The target is a phage protein from Morganellaceae. Its binding site is a patch of strands bearing aromatic, aliphatic and charged side chains, bordered by loops and helical segments.

Target sequence: MAFNRKRIRLTLKLNGKDEVFTSDNKNKLSAVGLRISAEVSFGYGSPAPYARVRVYGLPQETMSKLITAKFQQVKTLRSLITIEAAEGEGDFAQVFSGGIFMALPEYSEAPNVSLVIEAISAVFESKLPTPAESYEGSHSVSEIISGICKRIGFSFESNNVNAMVDNPYLTGSDLEKIRWLCVNNDLDLYLGNNSVAIAPKGAPRNIKIAVISPDTGLIGYPVITNIGATFKCLYDPSIQFGALVRVKGSQIELCNGEWRVYGLRAQLETEMDSARWFMEIVGSNLKDEYVHVAR

The starting binder is a helical minibinder of 78 residues: SREEWFRRLRVIARLVVEAYWREFGDEIRGNSQAVFNNFSDMYLAARALGFDSDQPFGNVEALYDLVVEVDREVEAER

Computed backbone of the complex, before any changes:
């Protein structure tokens, strides 16, 4: 089997300007690709998507510029990061996008100095007070949430949500309004990269079902939990938070079957031996009505 | 303990937020970047005092929510 090179591209927006860093050497400006380590998480235990990235091999002057730009942007500009991943000659796919809240050098592995960047998705929209809003009569929950998403620039996906709310009175931030509507109407909320998806409580998103087996990337054995199962697989960008996955061929028969992705953590590394390129999945139990293939 | 760490972080958040209001005044009223910068400054100060994001209370969003709450309190006192 030929070596399939793992590639990461980071795009930092600082002072309205993009700074691009890649782990491969296809840019003619660098003879050596950067070593990059990225961890991205969605769902369970952390309502907002989160990323931590380490970049090695940056010149000291470049690190100083990035740190300084962070501290000088009080009034007008957001510091943003986009993380993209690719394999071999494949196209980059977005893994994470969000606001940078920490960028510091880390010297604990000297002489291997790294820049550590931490970011959180959707944080600006969830934290600003917004005017209270009210609606007279019966209104579609999906339509209200769609309207909020439009004004904050998020894509919106409704998965068979027919809930209606009477005379709602919504206060707080826009994300607080969305969460209140979901909690009070028995809906699950799936926050992604500048995206909101909703479904009935316990229901998955109506998107592609990935099949995970020892032959297609299941790593080790799944672990049964009180809410379902946890398992690890090779990174697959088609596996998304809130989707279904189907586990096949596990020696732990209770783990075979369909699970909703209720937690997702990607661990991606480039330009090192034994580099990680996998995701950890928290699968939740499904009601029989959502199962496509009986376990 | 998680309660002890949160209590210490609230003290730091208060100091950072008050300093921003003192320096910038009404210019930061309702400014999302200023609130995000307060969160960043609090987090950086906490890291300098030995706090790590891998600590048991672990939810970065909860730390940001703390700063938003403190900002609203300081604004209301003006």
């Amino acid at each position: 089997m030929a070596f399939n090179r793992k590639r990461i591209r980071l795009t930092l927006k600082l002072n309205g300007k993009d700074e691009v860093f890649t782990s491969d050497n296809k840019n003619k400006l660098s003879a050596v690709g950067l070593r990059i380590s990225a961890e991205v998480s969605f769902g369970y235990g952390s309502p907002a998507p989160y990323a931590r990235v380490r970049v090695y091999g940056l010149p000291q002057e470049t690190m100083s510029k990035l740190i300084t730009a962070k501290f000088q942007q009080v009034k007008t500009l957001r510091s943003l990061i986009t993380i993209e991943a690719a394999e071999g000659e494949g196209d980059f796919a977005q893994v994470f996008s969000g606001g940078i809240f920490m960028a510091l050098p880390e010297y604990s592995e000297a002489p291997n100095v790294s820049l550590v960047i931490e970011a959180i998705s959707a944080v600006f929209e969830s934290k600003l007070p917004t005017p209270a809003e009210s609606y007279e009569g019966s209104h579609s929950v999906s339509e209200i949430i769609s309207g909020i998403c439009k004004r904050i620039g998020f894509s919106f996906e409704s998965n068979n949500v027919n809930a209606m709310v009477d005379n709602p009175y919504l206060t707080g931030s826009d994300l607080e309004k969305i969460r209140w509507l979901c909690v009070n109407n028995d809906l699950d909320l799936y926050l992604g990269n500048n995206s909101v998806a909703i479904a009935p409580k316990g229901a998955p998103r109506n998107i592609k079902i990935a099949v995970i087996s020892p032959d297609t990337g299941l790593i080790g054995y799944p672990v049964i939990t009180n809410i379902g199962a946890t398992f690890k697989c090779l990174y697959d960008p088609s596996i998304q938070f809130g989707a279904l996955v189907r586990v096949k061929g596990s020696q732990i028969e209770l783990c075979n079957g369909e699970w909703r992705v209720y937690g997702l953590r990607a661990q991606l590394e480039t330009e090192m031996d034994s580099a990680r390129w996998f995701m950890e999945i928290v699968g939740s139990n499904l009601k029989d009505e959502y199962v496509h293939v009986a376990r | 303990s998680r309660e002890e760490w949160f209590r210490r972080l609230r003290v730091i958040a208060r100091l950072v937020v008050e300093a921003y209001w003192r320096e910038f005044g009404d210019e930061i009223r309702g400014n999302s970047q200023a609130v995000f910068n307060n969160f960043s400054d609090m987090y950086l100060a906490a890291r300098a005092l030995g706090f790590d994001s891998d600590q048991p209370f672990g939810n970065v969003e909860a730390l940001y929510d703390l700063v938003v709450e403190v900002d609203r309190e300081v604004e209301a006192e003006r």

All structures and binding outcomes here are computed from models of the complex, not measured. Every mutation is in the binder, and each variant is built on and compared with the best design so far.

## Variant 1

Problem: With N to W at position 31 and N to Q at position 37, would you call the result a stronger or weaker binder?

Solution: Much weaker, by prediction. Loop residue N31 only grazes target V74, K75 and L128, while N37 in helix 2 hydrogen bonds to the backbone of target Q73. The variant cannot be placed reliably on the target. Either larger side chain might crowd this edge of the site, but their effects cannot be separated. The starting design stays.

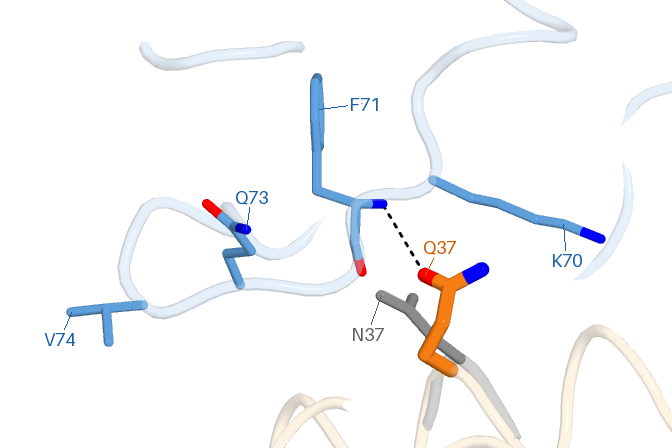
N to Q at position 37, with the old side chain gray, the new one orange, and target K70, F71, Q73 and V74 blue. Throughout, dashed lines are the polar contacts of just the one model drawn; a bond that most other predictions lack is treated as absent in the text.

## Variant 2

Problem: With R to M at position 72, does the binder still hold onto the target as well as before?

Solution: No, it is predicted to hold on far less well. R72 in helix 3 rests against target P129, and with methionine no dependable complex emerges. Losing the charge may matter, but this contact hardly explains so large a drop. R72 is retained.

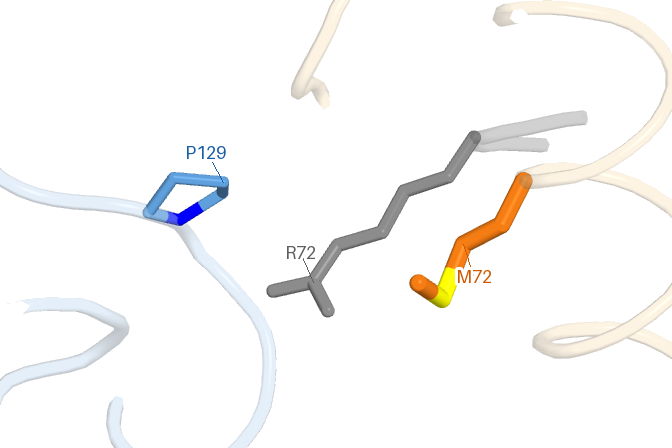
R to M at position 72, beside target P129.

## Variant 3

Problem: By your best estimate, does V to W at position 60 strengthen, weaken or preserve binding?

Solution: It greatly weakens it, by the computed estimate. V60 in helix 3 sits against target Y50 and F101. The variant's binding mode is uncertain, plausibly because tryptophan is too bulky to fit beside those rings. Valine stays.

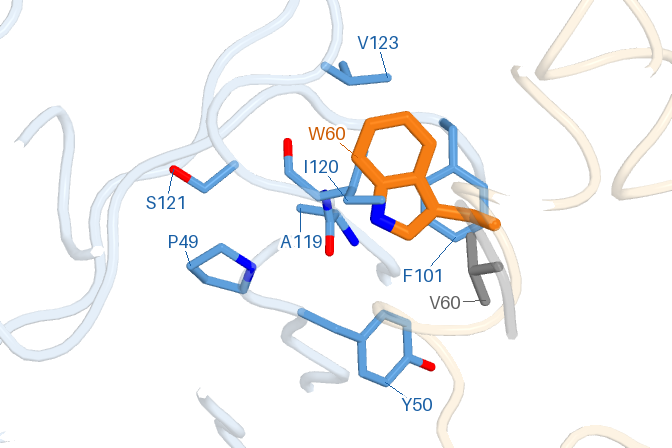
V to W at position 60, overlaid on the earlier pose near target Y50, F101 and I120.

## Variant 4

Problem: Do N to T at position 37 and L to P at position 44 reduce the binder's affinity?

Solution: Yes, predicted affinity decreases. Both positions lie in helix 2, where N37 bonds to the backbone of target Q73 and L44 meets target F71 and L104. The new contacts cannot be modelled with confidence. Proline tends to disrupt helices and is a natural suspect, though threonine may contribute. Neither is kept.

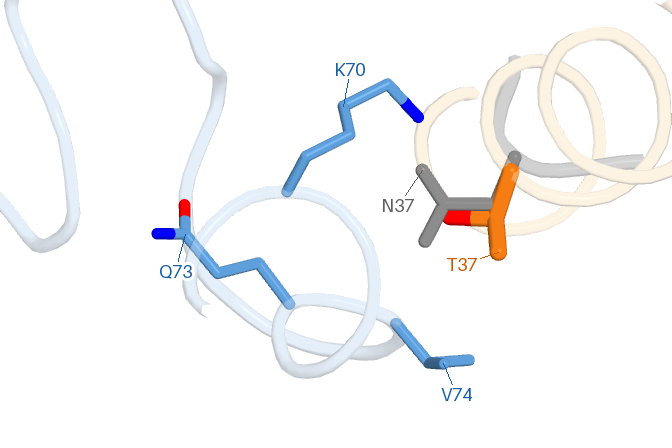
N to T at position 37, overlaid on the earlier pose near target K70, Q73 and V74.

## Variant 5

Problem: Would P to L at position 56 and G to A at position 58 make binding worse or better?

Solution: Better, in the prediction. Neither helix 3 position touches the target steadily, before or after. Between them, however, binder F57 now lies against target Y50, A51 and R52, while binder R47 loses its salt bridge to target E118. Leucine and alanine favor helices more than proline and glycine do, so the pair may steady the segment that presents F57. Both are carried forward in the best design so far.

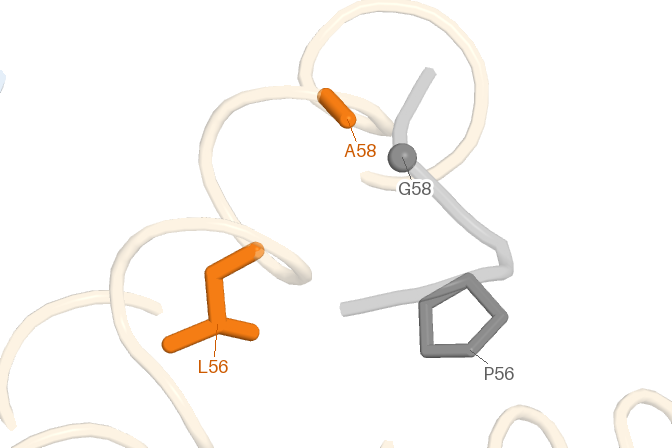
P to L at position 56 and G to A at position 58, with the old binder overlaid on the new pose.

## Variant 6

Problem: After S to L at position 53, does the binder attach better than before?

Solution: No, it is expected to attach far less well. S53 in helix 3 makes only glancing contact with target R52, and the leucine variant has no trustworthy placement. A small polar residue may suit the surroundings of this arginine, though the contact alone says little. Serine stays.

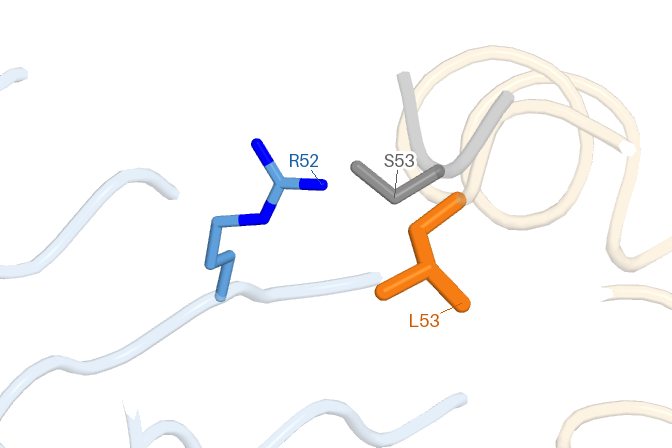
S to L at position 53, overlaid on the earlier pose beside target R52.

## Variant 7

Problem: With V to G at position 60, would you call the result a stronger or weaker binder?

Solution: Much weaker, as modelled. In the best design so far, V60 nestles among target Y50, F101 and I120. Glycine yields no convincing complex. Having no side chain, it probably leaves this hydrophobic patch uncovered and may loosen helix 3. The mutation is dropped.

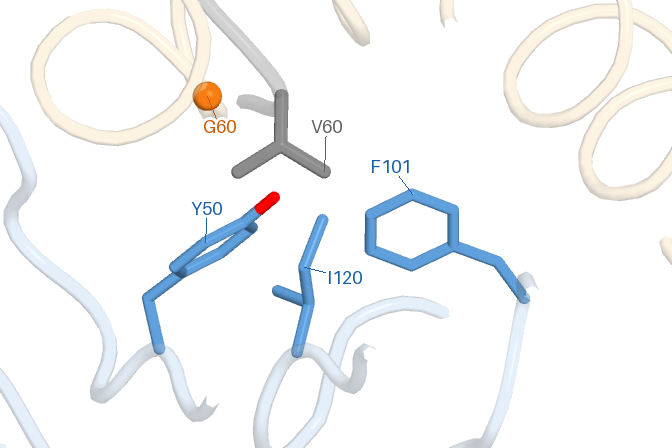
V to G at position 60, with target Y50, F101 and I120.

## Variant 8

Problem: With Y to M at position 43, does the binder still hold on as well as before?

Solution: No, its predicted hold is far weaker. Y43 in helix 2 lies against target F101 and M102 and hydrogen bonds to target E118. Methionine keeps only the F101 contact and has no hydroxyl to offer the glutamate. Binder R47 gains contact with target M102 and L104, apparently too little to compensate. Tyrosine stays.

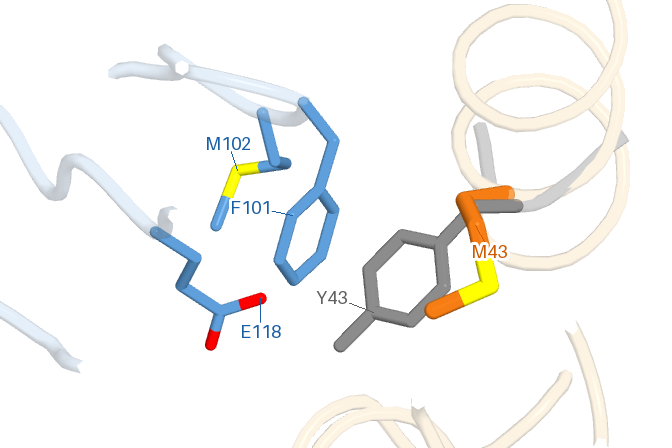
Y to M at position 43, with target F101, M102 and E118.

## Variant 9

Problem: Would you estimate that V to I at position 60 strengthens, weakens or preserves binding?

Solution: It weakens it, by this prediction. Isoleucine touches target Y50, F101 and I120 just as valine does, so the contacts do not explain the loss. Together with the tryptophan and glycine results, this suggests a snug space where even one extra carbon is unwelcome. V60 remains.

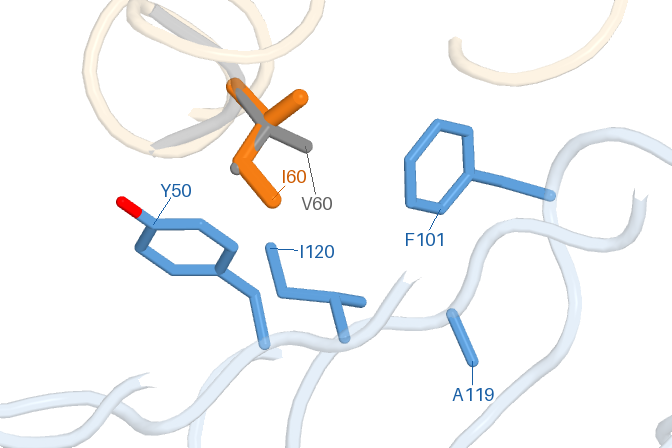
V to I at position 60, with target Y50, F101, A119 and I120.

## Variant 10

Problem: Do I to A at position 28 and V to F at position 60 reduce affinity for the target?

Solution: Yes, computed affinity falls sharply. Loop residue I28 just brushes target V74, while V60 meets target Y50, F101 and I120. No reliable arrangement is found for the variant. An oversized phenylalanine would fit the pattern at position 60, but trimming I28 could also cost something. Both are discarded.

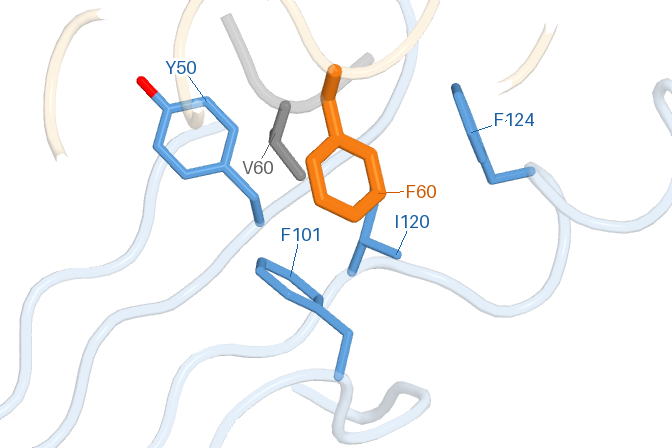
V to F at position 60, with target Y50, F101, I120 and F124.

## Variant 11

Problem: Hypothetically, would Y to N at position 64 make this binder worse or better?

Solution: Far worse, in predicted binding. Y64 in helix 3 covers target I120, F124 and K127, whereas the variant's position on the target is unresolved. Short, polar asparagine probably cannot replace a broad ring against this largely nonpolar surface. Y64 is kept.

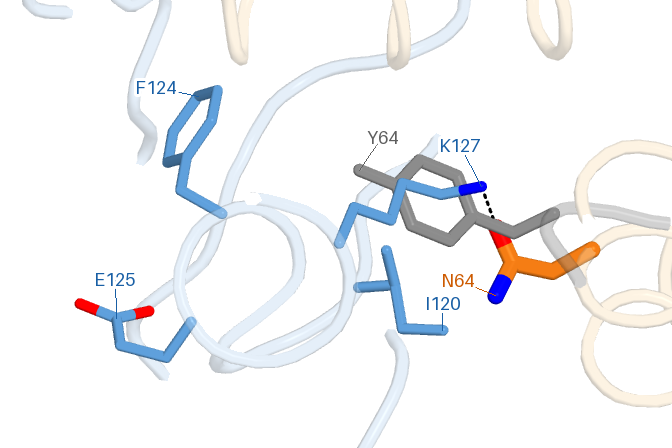
Y to N at position 64, with target I120, F124, E125 and K127.

## Variant 12

Problem: After S to N at position 40 and V to E at position 68, does the binder attach better?

Solution: No, modelled attachment is much poorer. S40 in helix 2 tucks against target F101, hydrogen bonding to its backbone and to target K70. V68 in helix 3 touches target L128. The variant gives no credible bound structure. Asparagine may be too large, or glutamate too polar beside a leucine, and the pair leaves this open. Neither is adopted.

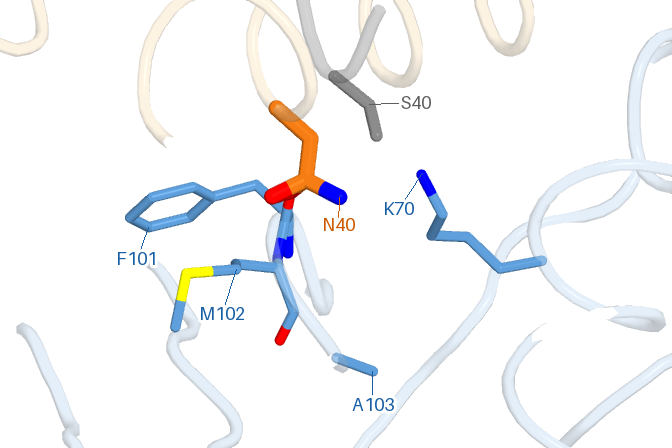
S to N at position 40, with target K70, F101, M102 and A103.

## Variant 13

Problem: If F to V at position 57 is made, is the result a stronger or weaker binder?

Solution: Weaker, by prediction. F57 in helix 3 spans target Y50, A51, R52 and E118, but valine reaches only Y50. Binder Y20 and N37 gain contacts around target Q73 and K75, while binder F24, E27 and V60 lose interactions with target V74, K75 and F101, respectively. The ring's reach seems important, and F57 stays.

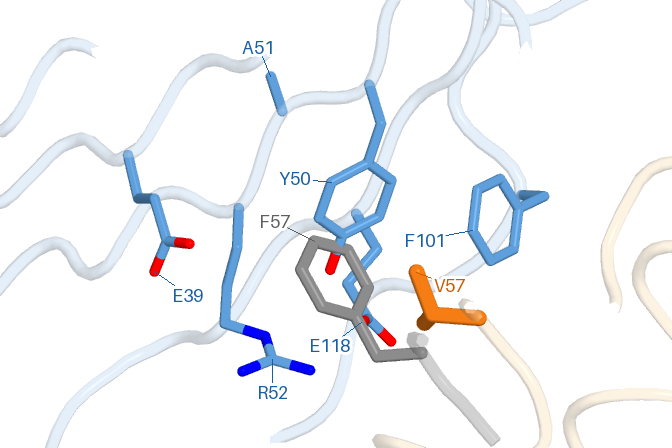
F to V at position 57, with target residues including Y50, A51, R52 and E118.

## Variant 14

Problem: With S to R at position 32 and Q to T at position 33, does the binder hold on as well as before?

Solution: Yes, about as well, according to the prediction. In helix 2, R32 keeps serine's contact with target L128 and adds E125, and T33 keeps glutamine's contact with target R78 and adds T76 and L77. Binder Y20 and N37 gain hydrogen bonds to target K75, but binder E27 loses its salt bridge there and binder F24 leaves target V74. Gains and losses may cancel. The pair is not carried forward.

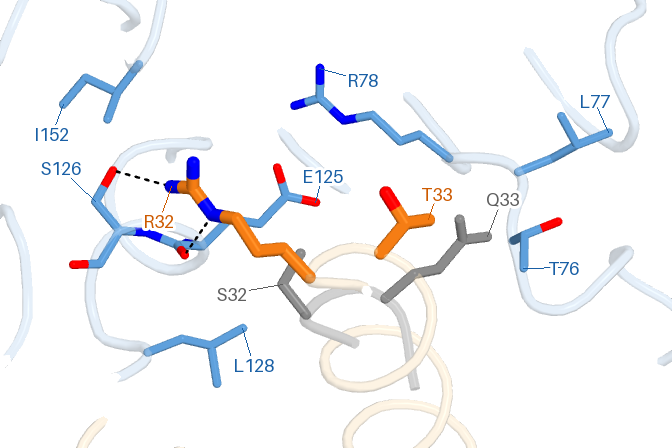
S to R at position 32 and Q to T at position 33, near target T76, L77, R78, E125 and L128.

## Variant 15

Problem: What is your best estimate: does F to N at position 39 strengthen, weaken or preserve binding?

Solution: It weakens it severely, by the computed estimate. F39 in helix 2 leans on target F101, and with asparagine the model finds no well-defined complex. Replacing a ring with a polar amide likely removes central hydrophobic packing. F39 is retained.

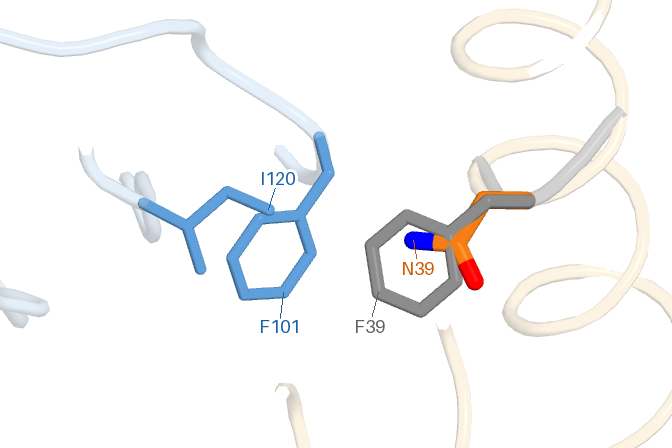
F to N at position 39, overlaid on the earlier pose near target F101 and I120.

## Variant 16

Problem: Does E to P at position 27 reduce the binder's affinity?

Solution: Yes, expected affinity drops steeply. Loop residue E27 forms a salt bridge with target K75, whereas proline makes no lasting contact. Binder D26 takes over the bridge, yet binder F24 loses target V74 and binder F36 loses target I120. Since a charge pair survives, the cost may come from proline reshaping the loop. Glutamate stays.

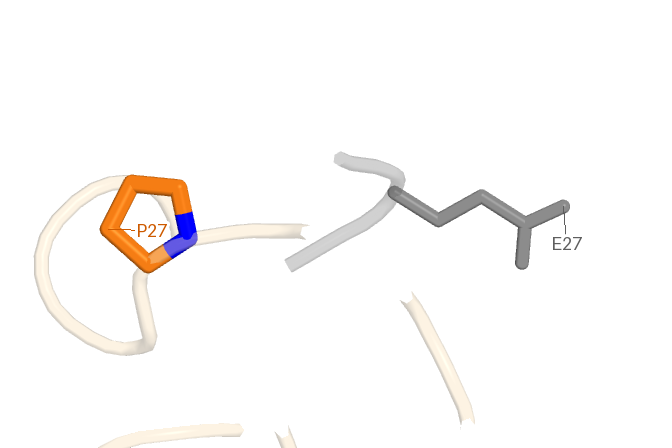
E to P at position 27, with the old binder overlaid on the new pose.

## Variant 17

Problem: Would F to L at position 36 make this binder worse at binding the target or better?

Solution: Far better, in the prediction. F36 in helix 2 touches target R78, G99, I100, F101 and I120, and leucine keeps only R78 and I120. Binder R47 gains target M102, binder V60 trades target I120 for F124, and binder S32 loses target L128. The contacts alone do not explain the gain, but a smaller hydrophobic side chain may let the helices settle more comfortably. The mutation is kept.

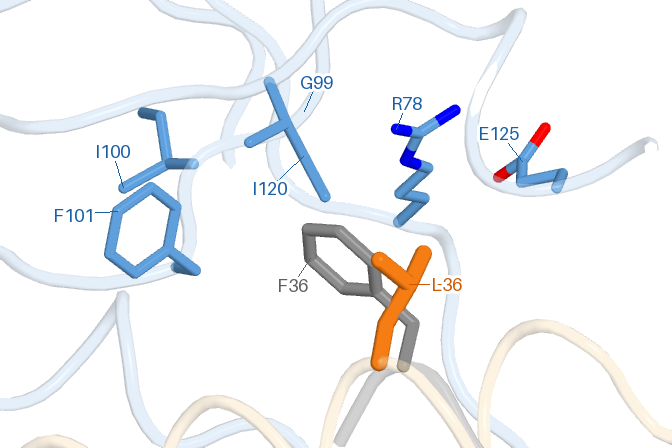
F to L at position 36, with target R78, G99, I100, F101, I120 and E125.

## What this target wants

The best design overall is variant 17, predicted to bind far better than the start. It carries F to L at position 36, P to L at position 56 and G to A at position 58.

Final sequence: SREEWFRRLRVIARLVVEAYWREFGDEIRGNSQAVLNNFSDMYLAARALGFDSDQLFANVEALYDLVVEVDREVEAER

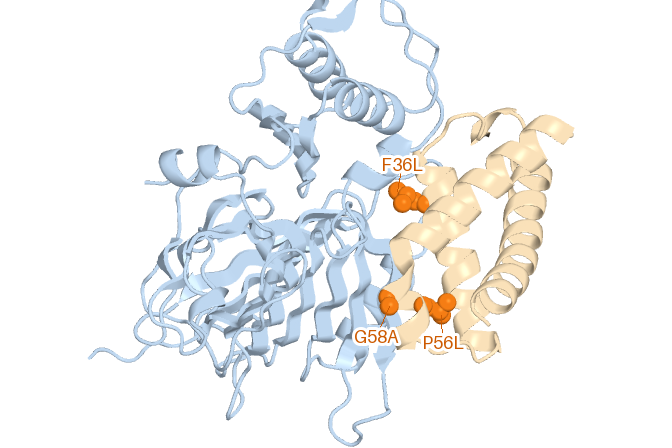
The whole final complex, with the target pale blue, the binder pale orange and side chains that differ from the start as orange spheres.

The predictions favor a closely fitted hydrophobic face, formed by binder helices 2 and 3, around target F101 and I120. Aromatic side chains suit binder positions 39, 43, 57 and 64, and tyrosine at 43 also offers a hydrogen bond to target E118. Elsewhere moderate size is preferred: leucine over phenylalanine at binder position 36, and valine over every alternative tried at 60.

Polar contacts surround this face in the final model. Binder E27 pairs with target K75, binder D54 with target R52, and binder E61 and D65 with target K127, although no variant isolates the value of these charges. Serine is favored at binder position 53 and, less certainly, at 40. Helix-friendly residues at 56 and 58 are favored as a pair despite lacking steady target contact, while 32 and 33 tolerate the changes tried.

The predictions argue against removing the rings at binder positions 39, 43, 57 and 64, resizing position 60, and placing proline at 27 or, probably, within the binding helices.